# Designing a nanobody against ribosomal protein uS2c

The target was small ribosomal subunit protein uS2c from *Galdieria sulphuraria*.

Target sequence: MTTSVVTLSELLAARVHLGHRFNKWNPKMVSFIYAERNKVHIIDLVQTAFLLGEACDYVKLLAKKGKKFLFVGTRQELNTILAEEAERCNSFYINQRWLGGLLTNWVTIKSRVQALEKKESEGFFNSLPKKESARLKKELDKLRRYFNGIRKMNTLPDVVIIIDQRKDLTAVQECNKLNIPTICIVDTNCNPDIVDLPIPANDDAICSVKLILGKLVDFIKEGQIERELSKTS

Starting nanobody, numbered sequentially along the chain: QVQLQESGGGLVQPGGSLRLSCAASGFTSDRFPMYWVRQAPEKGLEWVSTIWLPDDLTYYKDSVKGRFTVSRDNAKNTLYLQMNSLKPEDAAQYYCATRGRYGGYFAYRGQGTQVTVSS

Computed backbone of the complex, before any changes:
């Protein structure tokens, strides 16, 4: 299998196998569960290794074709890791809050941000009453924080990588509506059927998420490098 | 329910070619991966190639890249594996497979078809 991107020892050390308590599980995850231990479901790491490897091969191929990636993970403890990994492969990210309609109403949302930034650059806020100026600056600051990872995204992404399905379910739903492929970490309480490429893994442990993201990004970078070399040969 | 049936195996000389077929039915989704996998005696299942439907994005194990090509015929729901420049190391029972919707990679596969490469 070409999926030897990680060892089982690496996955164990990162606590990838530790799911949620048995009573919190989604029955659709049954095939991904190896065992129950100490009232917690243990994820089948053989399947994790294969599916992570498949995801890695998939993203490398897309990167060779010049496709655009969007990383989504809005849990606060993951904000920095998500941004760093996405930036490592020159990709886009949402790590603060997923605004409903971000993808499905992309044109309108992008236009709102651009309009506020234009008004700021023209000094328009200084011409308003103090209360109204403060409100608009607060809105712009919020949008800048939310949109920092997608400022240069001029068209919809070609594939979306989602860290926490339950926290960012709206992102999953928007991708499905737009027929945009999804790669998603699915813990024992997730629904693997609503994403295209589920990676069964512990989505709570930072070390688990970091290992998985790091491998995905490594392969995206490999594909990007291969694409650039093909242009200059 | 997914149903898969492989055919097209046989005996071939080194350097020869074979074309395997996989009749597939029962899928509940339009976007899913299909695999070719193989198993040689005393070895586990080995991944050979993937095709993502409906976009036909393909990728291959390094040792077969350039020699094997996966394709499909949408009208017949048939997946093909064209194997060129066959080597003795390619001899195996070949299966087409798909990932189960509820987990388990290669959860659905057929009975397989035998490929033998000899002198």
């Amino acid at each position: 299998m070409t999926t030897s991107v990680v060892t089982l020892s690496e996955l164990l050390a990162a606590r990838v196998h530790l799911g949620h308590r048995f009573n919190k599980w989604n029955p659709k995850m049954v095939s991904f569960i190896y065992a129950e231990r100490n009232k917690v479901h243990i994820i089948d790491l053989v399947q994790t290794a294969f599916l992570l490897g498949e995801a890695c091969d998939y993203v490398k191929l897309l990167a060779k074709k010049g496709k655009k990636f969007l990383f989504v993970g809005t849990r606060q403890e993951l904000n920095t890791i998500l941004a760093e990994e996405a930036e490592r492969c020159n990709s886009f990210y949402i790590n603060q809050r997923w605004l409903g309609g971000l993808l499905t109403n992309w044109v309108t949302i992008k236009s709102r941000v651009q309009a506020l930034e234009k008004k700021e650059s023209e000094g328009f806020f200084n011409s308003l009453p103090k209360k109204e100026s403060a409100r608009l600056k607060k809105e712009l600051d919020k949008l800048r924080r939310y949109f920092n990872g997608i400022r240069k995204m001029n068209t919809l992404p070609d594939v979306v990588i989602i860290i926490d399905q339950r926290k960012d379910l709206t992102a999953v739903q928007e991708c499905n509506k737009l027929n945009i492929p999804t790669i998603c970490i699915v813990d024992t309480n997730c629904n693997p059927d609503i994403v295209d490429l589920p990676i069964p893994a512990n989505d709570d442990a930072i070390c688990s998420v970091k290992l998985i993201l790091g491998k995905l990004v490594d392969f995206i970078k490999e594909g990007q490098i291969e694409r650039e070399l093909s242009k200059t040969s | 329910q997914v149903q898969l049936q492989e055919s097209g195996g046989g005996l071939v000389q080194p350097g020869g070619s074979l074309r395997l077929s996989c009749a597939a039915s029962g899928f509940t989704s339009d976007r899913f991966p299909m695999y070719w996998v193989r198993q040689a005696p005393e070895k586990g299942l080995e991944w050979v190639s993937t095709i993502w439907l409906p976009d036909d994005l393909t990728y291959y194990k390094d040792s077969v890249k350039g020699r094997f090509t996966v394709s499909r015929d949408n009208a017949k729901n048939t997946l093909y594996l064209q194997m060129n420049s066959l080597k003795p190391e390619d001899a195996a029972q070949y299966y087409c497979a798909t990932r189960g919707r509820y987990g388990g990679y290669f959860a659905y596969r057929g009975q397989g078809t035998q490929v033998t490469v000899s002198s």

All structures and changes in binding described here were computed, and none was tested by experiment.

## The CDR loops

The first variant changed binder Arg101 to Met and Gly103 to Gln, both in CDR3. Predicted affinity was unchanged. Neither this variant nor the starting design could be placed reliably on the target, so there were no contacts to compare.

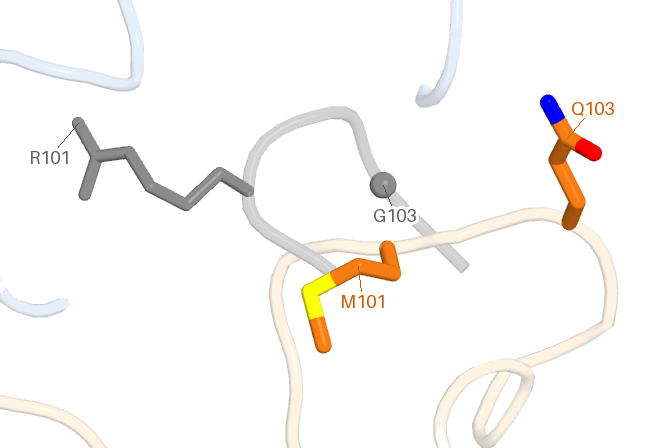
Arg101 to Met and Gly103 to Gln, with the old binder overlaid on the new pose, old side chains gray, new ones orange, and no target residue (otherwise blue) near enough to draw. These views use one predicted model apiece and draw its polar contacts as dashes; the text follows the consensus of the predictions, so the two can differ.

Pairing Arg31 to Lys in CDR1 with Leu53 to Trp in CDR2 left predicted affinity equally poor. A different positive group and a larger hydrophobic side chain produced no settled binding mode.

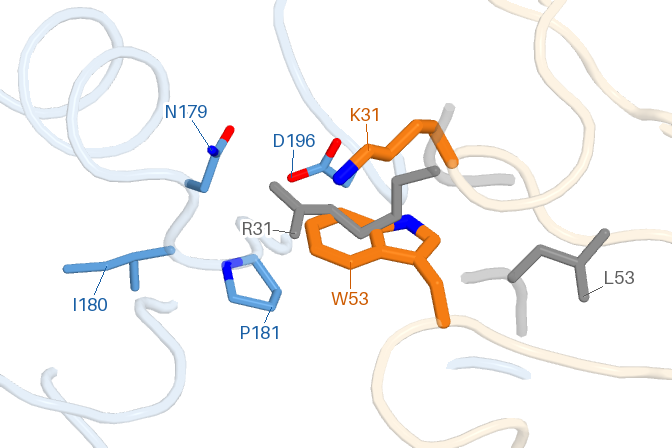
Arg31 to Lys and Leu53 to Trp, with target Asn179, Ile180, Pro181 and Asp196.

Leu57 to Tyr in CDR2, together with Gly104 to His in CDR3, made no difference to predicted affinity. The nanobody's position remained uncertain, and the starting design was retained.

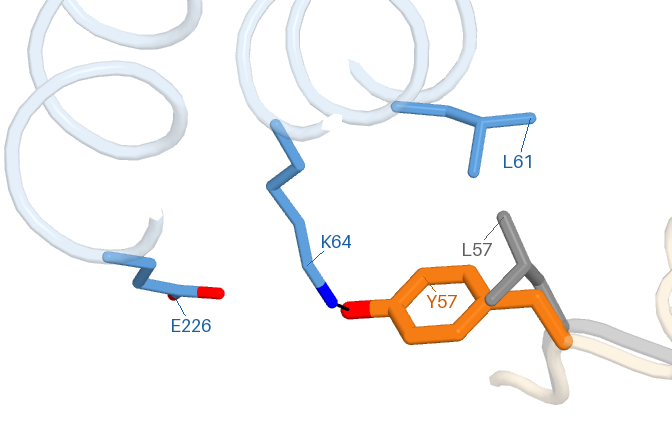
Leu57 to Tyr, with the old binder overlaid on the new pose beside target Leu61, Lys64 and Glu226.

With Tyr105 to Pro in CDR3, predicted affinity was much higher. A well-defined complex emerged, in which Pro105 lay against target Phe50. Proline restricts the backbone and has a nonpolar ring that suits aromatic neighbors, so it may have both shaped the loop and improved the fit. This variant became the best design so far.

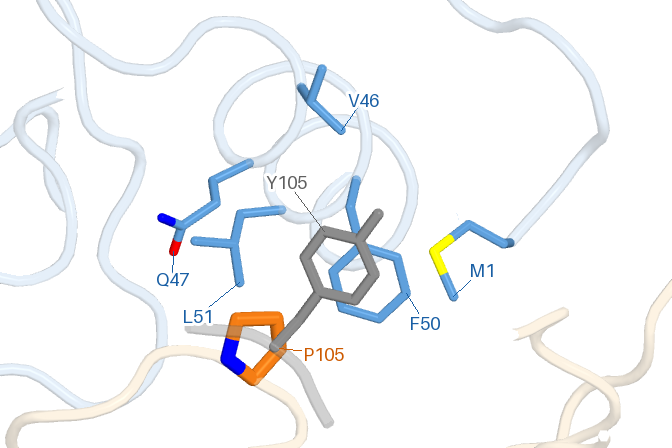
Tyr105 to Pro, with target Met1, Val46, Gln47, Phe50 and Leu51.

## Around the target's acidic residues

Binder Arg31 to Lys, made alone in the Pro105 design, gave much lower predicted affinity. Arginine had formed a hydrogen bond to target Asn179 and a salt bridge to Asp196 while resting against Pro181. With lysine, the complex was no longer well defined. Charge alone was apparently insufficient, perhaps because lysine lacks arginine's reach and broad, flat guanidinium group.

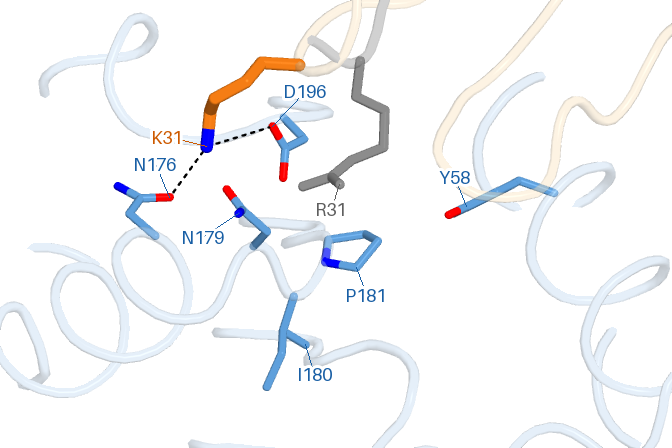
Arg31 to Lys, with target residues including Asn179, Pro181 and Asp196.

Predicted affinity was lower when CDR3 Arg101 was changed to Glu. The arginine had touched target Asp193, whereas glutamate put a negative charge beside that carboxylate, probably causing repulsion. Elsewhere, binder Thr50 replaced Tyr35 as a partner of target Glu54, and binder Arg31 lost a hydrogen bond to target Asn179.

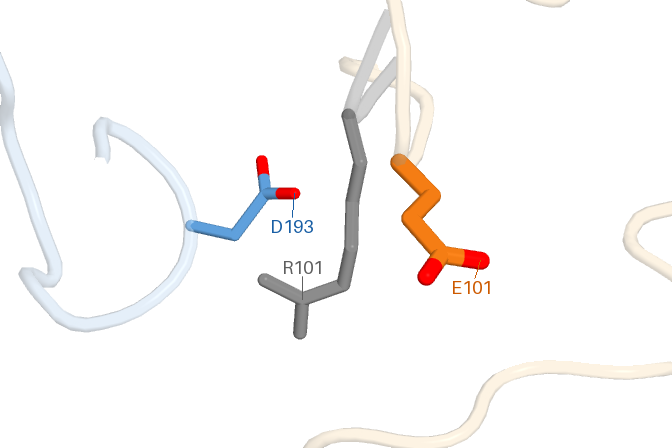
Arg101 to Glu, with target Asp193.

Arg99 to Glu, in the same loop, lowered predicted affinity sharply. Arg99 had donated a hydrogen bond to the backbone of target Asp196, and the variant had no dependable placement. A charged glutamate side chain cannot donate that bond and may also have been repelled by this acidic region.

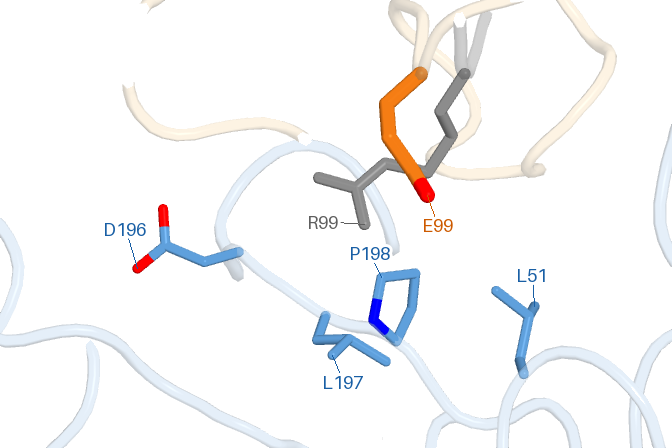
Arg99 to Glu, with target Leu51, Asp196, Leu197 and Pro198.

For Trp52 to Phe in CDR2, predicted affinity was far lower. Tryptophan had hydrogen-bonded to target Glu54 and lain against Tyr58 and Leu197. Phenylalanine offers a smaller surface and no ring NH, which may explain why no convincing complex remained. The best design so far still carried only Tyr105 to Pro.

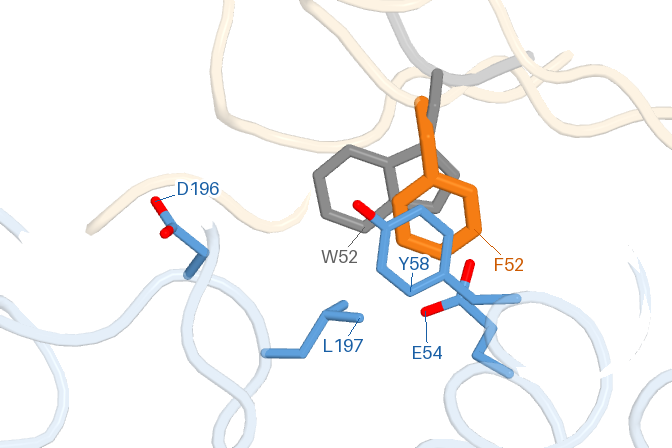
Trp52 to Phe, with target Glu54, Tyr58, Asp196 and Leu197.

## The CDR3 tip and the neighboring loops

Changing CDR3 Gly104 to Gln gave higher predicted affinity. Glycine had only grazed target Ser31, Phe32 and Gln47, whereas glutamine reached Ser31 and hydrogen-bonded to it, plausibly filling unused space. Binder Tyr102 gave up its backbone hydrogen bond to that serine but gained contact with target Asp193. Gln104 was carried forward alongside Pro105.

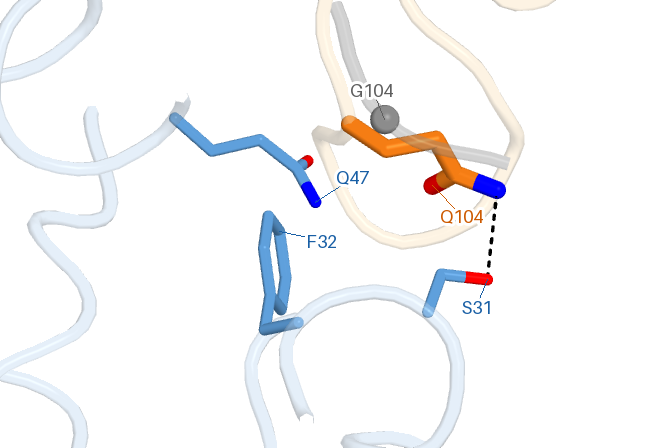
Gly104 to Gln, with target Ser31, Phe32 and Gln47.

The next variant combined binder Trp52 to Tyr with Gln104 to Gly, and its predicted affinity was much lower. Trp52 had contacted target Glu54, Tyr58 and Leu197, and Gln104 had bonded to target Ser31, but now no reliable interface formed. The earlier Pro105 design also had Gly104 and did form one, which pointed to Tyr52 as the likely cause of the collapse. Like phenylalanine, tyrosine may have been too small to replace the indole.

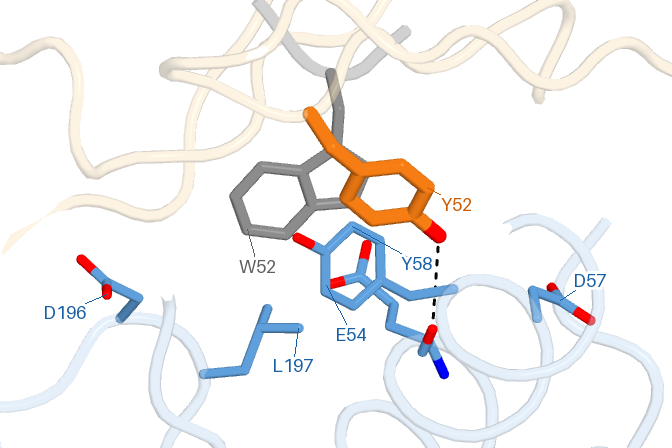
Trp52 to Tyr, with target Glu54, Asp57, Tyr58, Asp196 and Leu197.

Gly103 to Ser in CDR3 lowered predicted affinity. Glycine had made only glancing contact with target Phe32, Leu51 and Pro198, while serine formed hydrogen bonds with target Asp193 and the backbone of Pro192. However, binder Arg31 lost a hydrogen bond to target Asn179, and binder Trp52 lost its packing against target Glu54. The new local bonds may have come at the cost of a poorer overall fit.

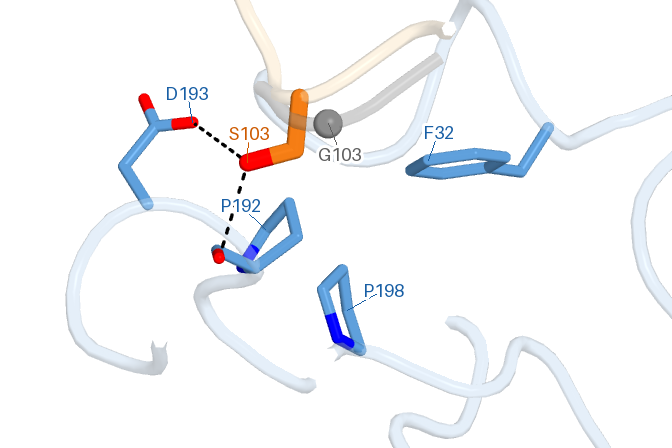
Gly103 to Ser, with target Phe32, Pro192, Asp193 and Pro198.

When CDR1 Arg31 was changed to Thr, predicted affinity was far lower. Arginine had supplied hydrogen bonds to target Asn179, packing against Pro181 and a salt bridge to Asp196. The short, neutral threonine kept no lasting contact. Binder Phe32 gained contacts with target Tyr58, Pro181 and Leu197, apparently without compensating. The Gln104 and Pro105 combination remained the best design so far.

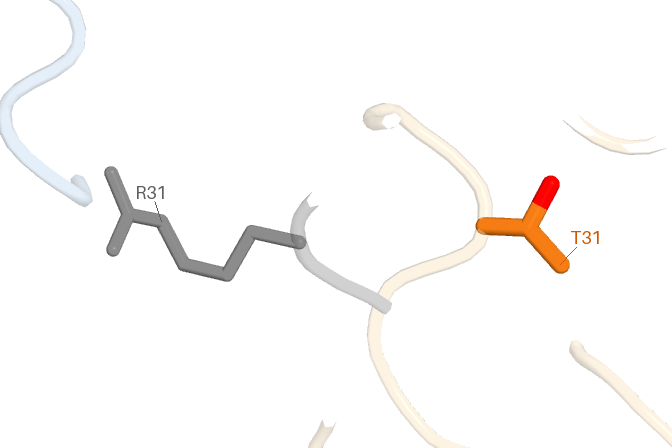
Arg31 to Thr, with the old binder overlaid on the new pose and no target residue near enough to draw.

Tyr102 to Ser and Gln104 to Pro, made together in CDR3, yielded higher predicted affinity. Tyrosine had leaned on target Lys28, Pro192 and Asp193; the smaller serine kept contact with Asp193 and added a hydrogen bond to it. Pro104 gave up glutamine's hydrogen bond but fitted against both Ser31 and Phe32 of the target, and may have stiffened the loop. Binder Arg101 also gained a hydrogen bond to target Asn176. The contributions of the two mutations could not be separated, and both were kept.

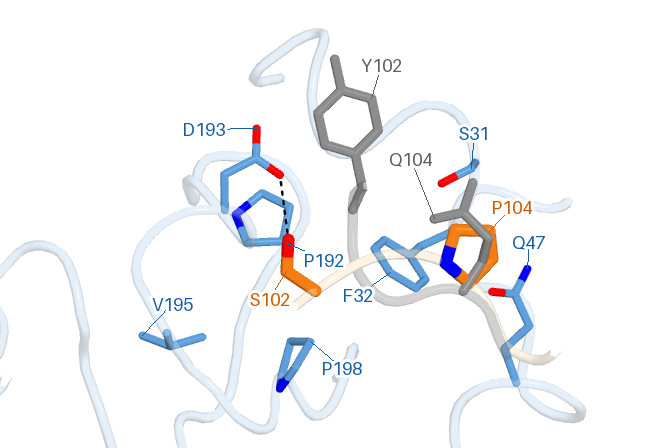
Tyr102 to Ser and Gln104 to Pro, with the old binder overlaid on the new pose and target residues including Ser31, Phe32, Pro192 and Asp193.

## CDR1 near target Glu54

Predicted affinity was higher after binder Pro33 was changed to Thr. Both residues merely brushed target Glu54, so their own contacts did not explain the result. Elsewhere, binder Trp52 gained a hydrogen bond to target Glu54 and contacts with Asp57 and Leu61, while binder Arg31 lost its hydrogen bonds to target Asn179 and its salt bridge to Asp196. Removing proline's backbone constraint may have let the loops settle differently. Thr33 joined the best design so far.

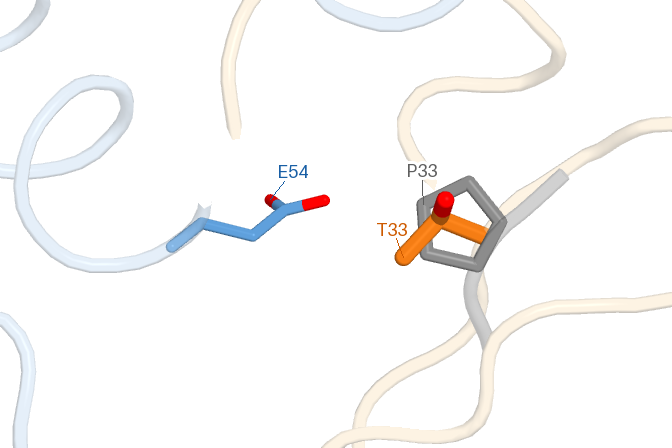
Pro33 to Thr, with target Glu54.

## CDR3 along the target's acidic loop

Binder Arg101 to Lys gave slightly lower predicted affinity. By this stage, arginine hydrogen-bonded to target Asn176 and the backbones of Asp193, Ile194 and Val195, lay along that loop, and formed a salt bridge with Asp196. Lysine kept only the packing and salt bridge with Asp196, while binder Arg31 regained a hydrogen bond to target Asn179. The small penalty suggested that positive charge supplied much of this position's value. Arginine was retained.

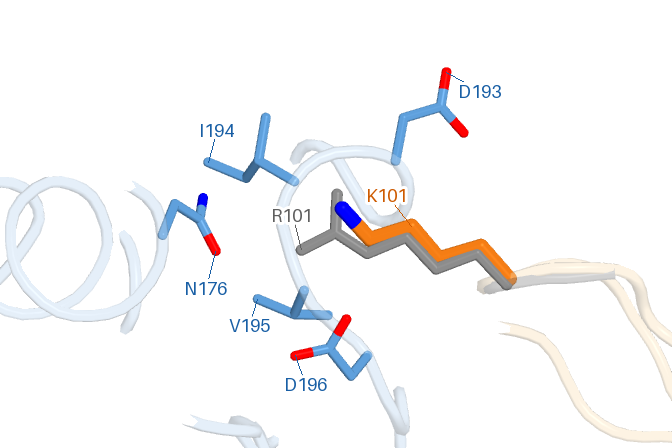
Arg101 to Lys, with target Asn176, Asp193, Ile194, Val195 and Asp196.

With binder Arg101 to Phe, predicted affinity was lower. The ring touched target Asp193 but replaced neither arginine's hydrogen bonds nor its salt bridge, and binder Arg99 lost its own salt bridge to target Glu54. Together with the glutamate and lysine variants, this suggested that the acidic loop preferred a positively charged hydrogen-bond donor.

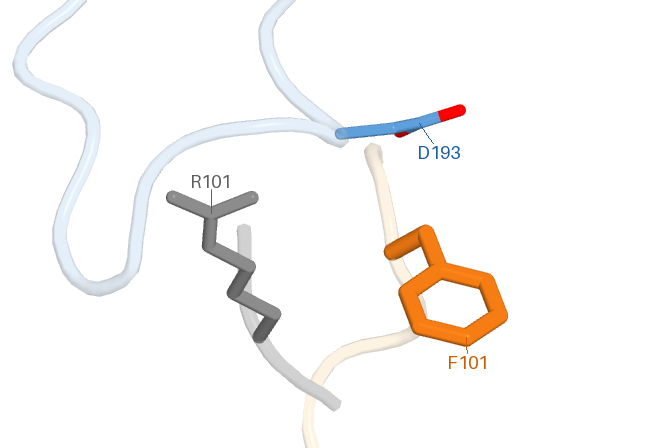
Arg101 to Phe, with the old binder overlaid on the new pose beside target Asp193.

## The whole interface

The best design overall carried Pro33 to Thr, Tyr102 to Ser, Gly104 to Pro and Tyr105 to Pro. Its modeled interface was well defined, and its predicted affinity was much higher than that of the starting nanobody.

Final sequence: QVQLQESGGGLVQPGGSLRLSCAASGFTSDRFTMYWVRQAPEKGLEWVSTIWLPDDLTYYKDSVKGRFTVSRDNAKNTLYLQMNSLKPEDAAQYYCATRGRSGPPFAYRGQGTQVTVSS

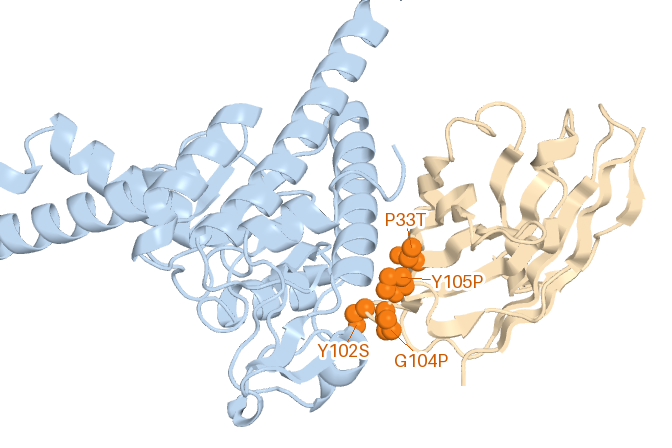
The final complex, with the target pale blue, the binder pale orange and side chains that differ from the start as orange spheres.

The predictions favored positively charged hydrogen-bond donors facing the target's acidic residues: binder Arg99 at target Glu54 and the Asp196 backbone, and binder Arg101 along the target loop from Asp193 to Asp196. Arginine was also preferred at binder position 31, although it ended with only packing contacts to target Pro181 and Asp196 and was not retested in that setting.

Against the target helix bearing Phe50, Glu54 and Tyr58, the models favored a large indole at binder position 52 and a compact proline at 105, supported by binder Tyr35 and Phe106, which were never varied. They also favored threonine over proline at binder position 33, and the pairing of a small polar Ser102 near target Pro192 with Pro104 against target Ser31 and Phe32.

The binder changes to avoid, by these predictions, were acidic residues at 99 or 101, phenylalanine at 101, smaller aromatics at 52, lysine or threonine at 31, and serine in place of Gly103, despite the hydrogen bonds it added.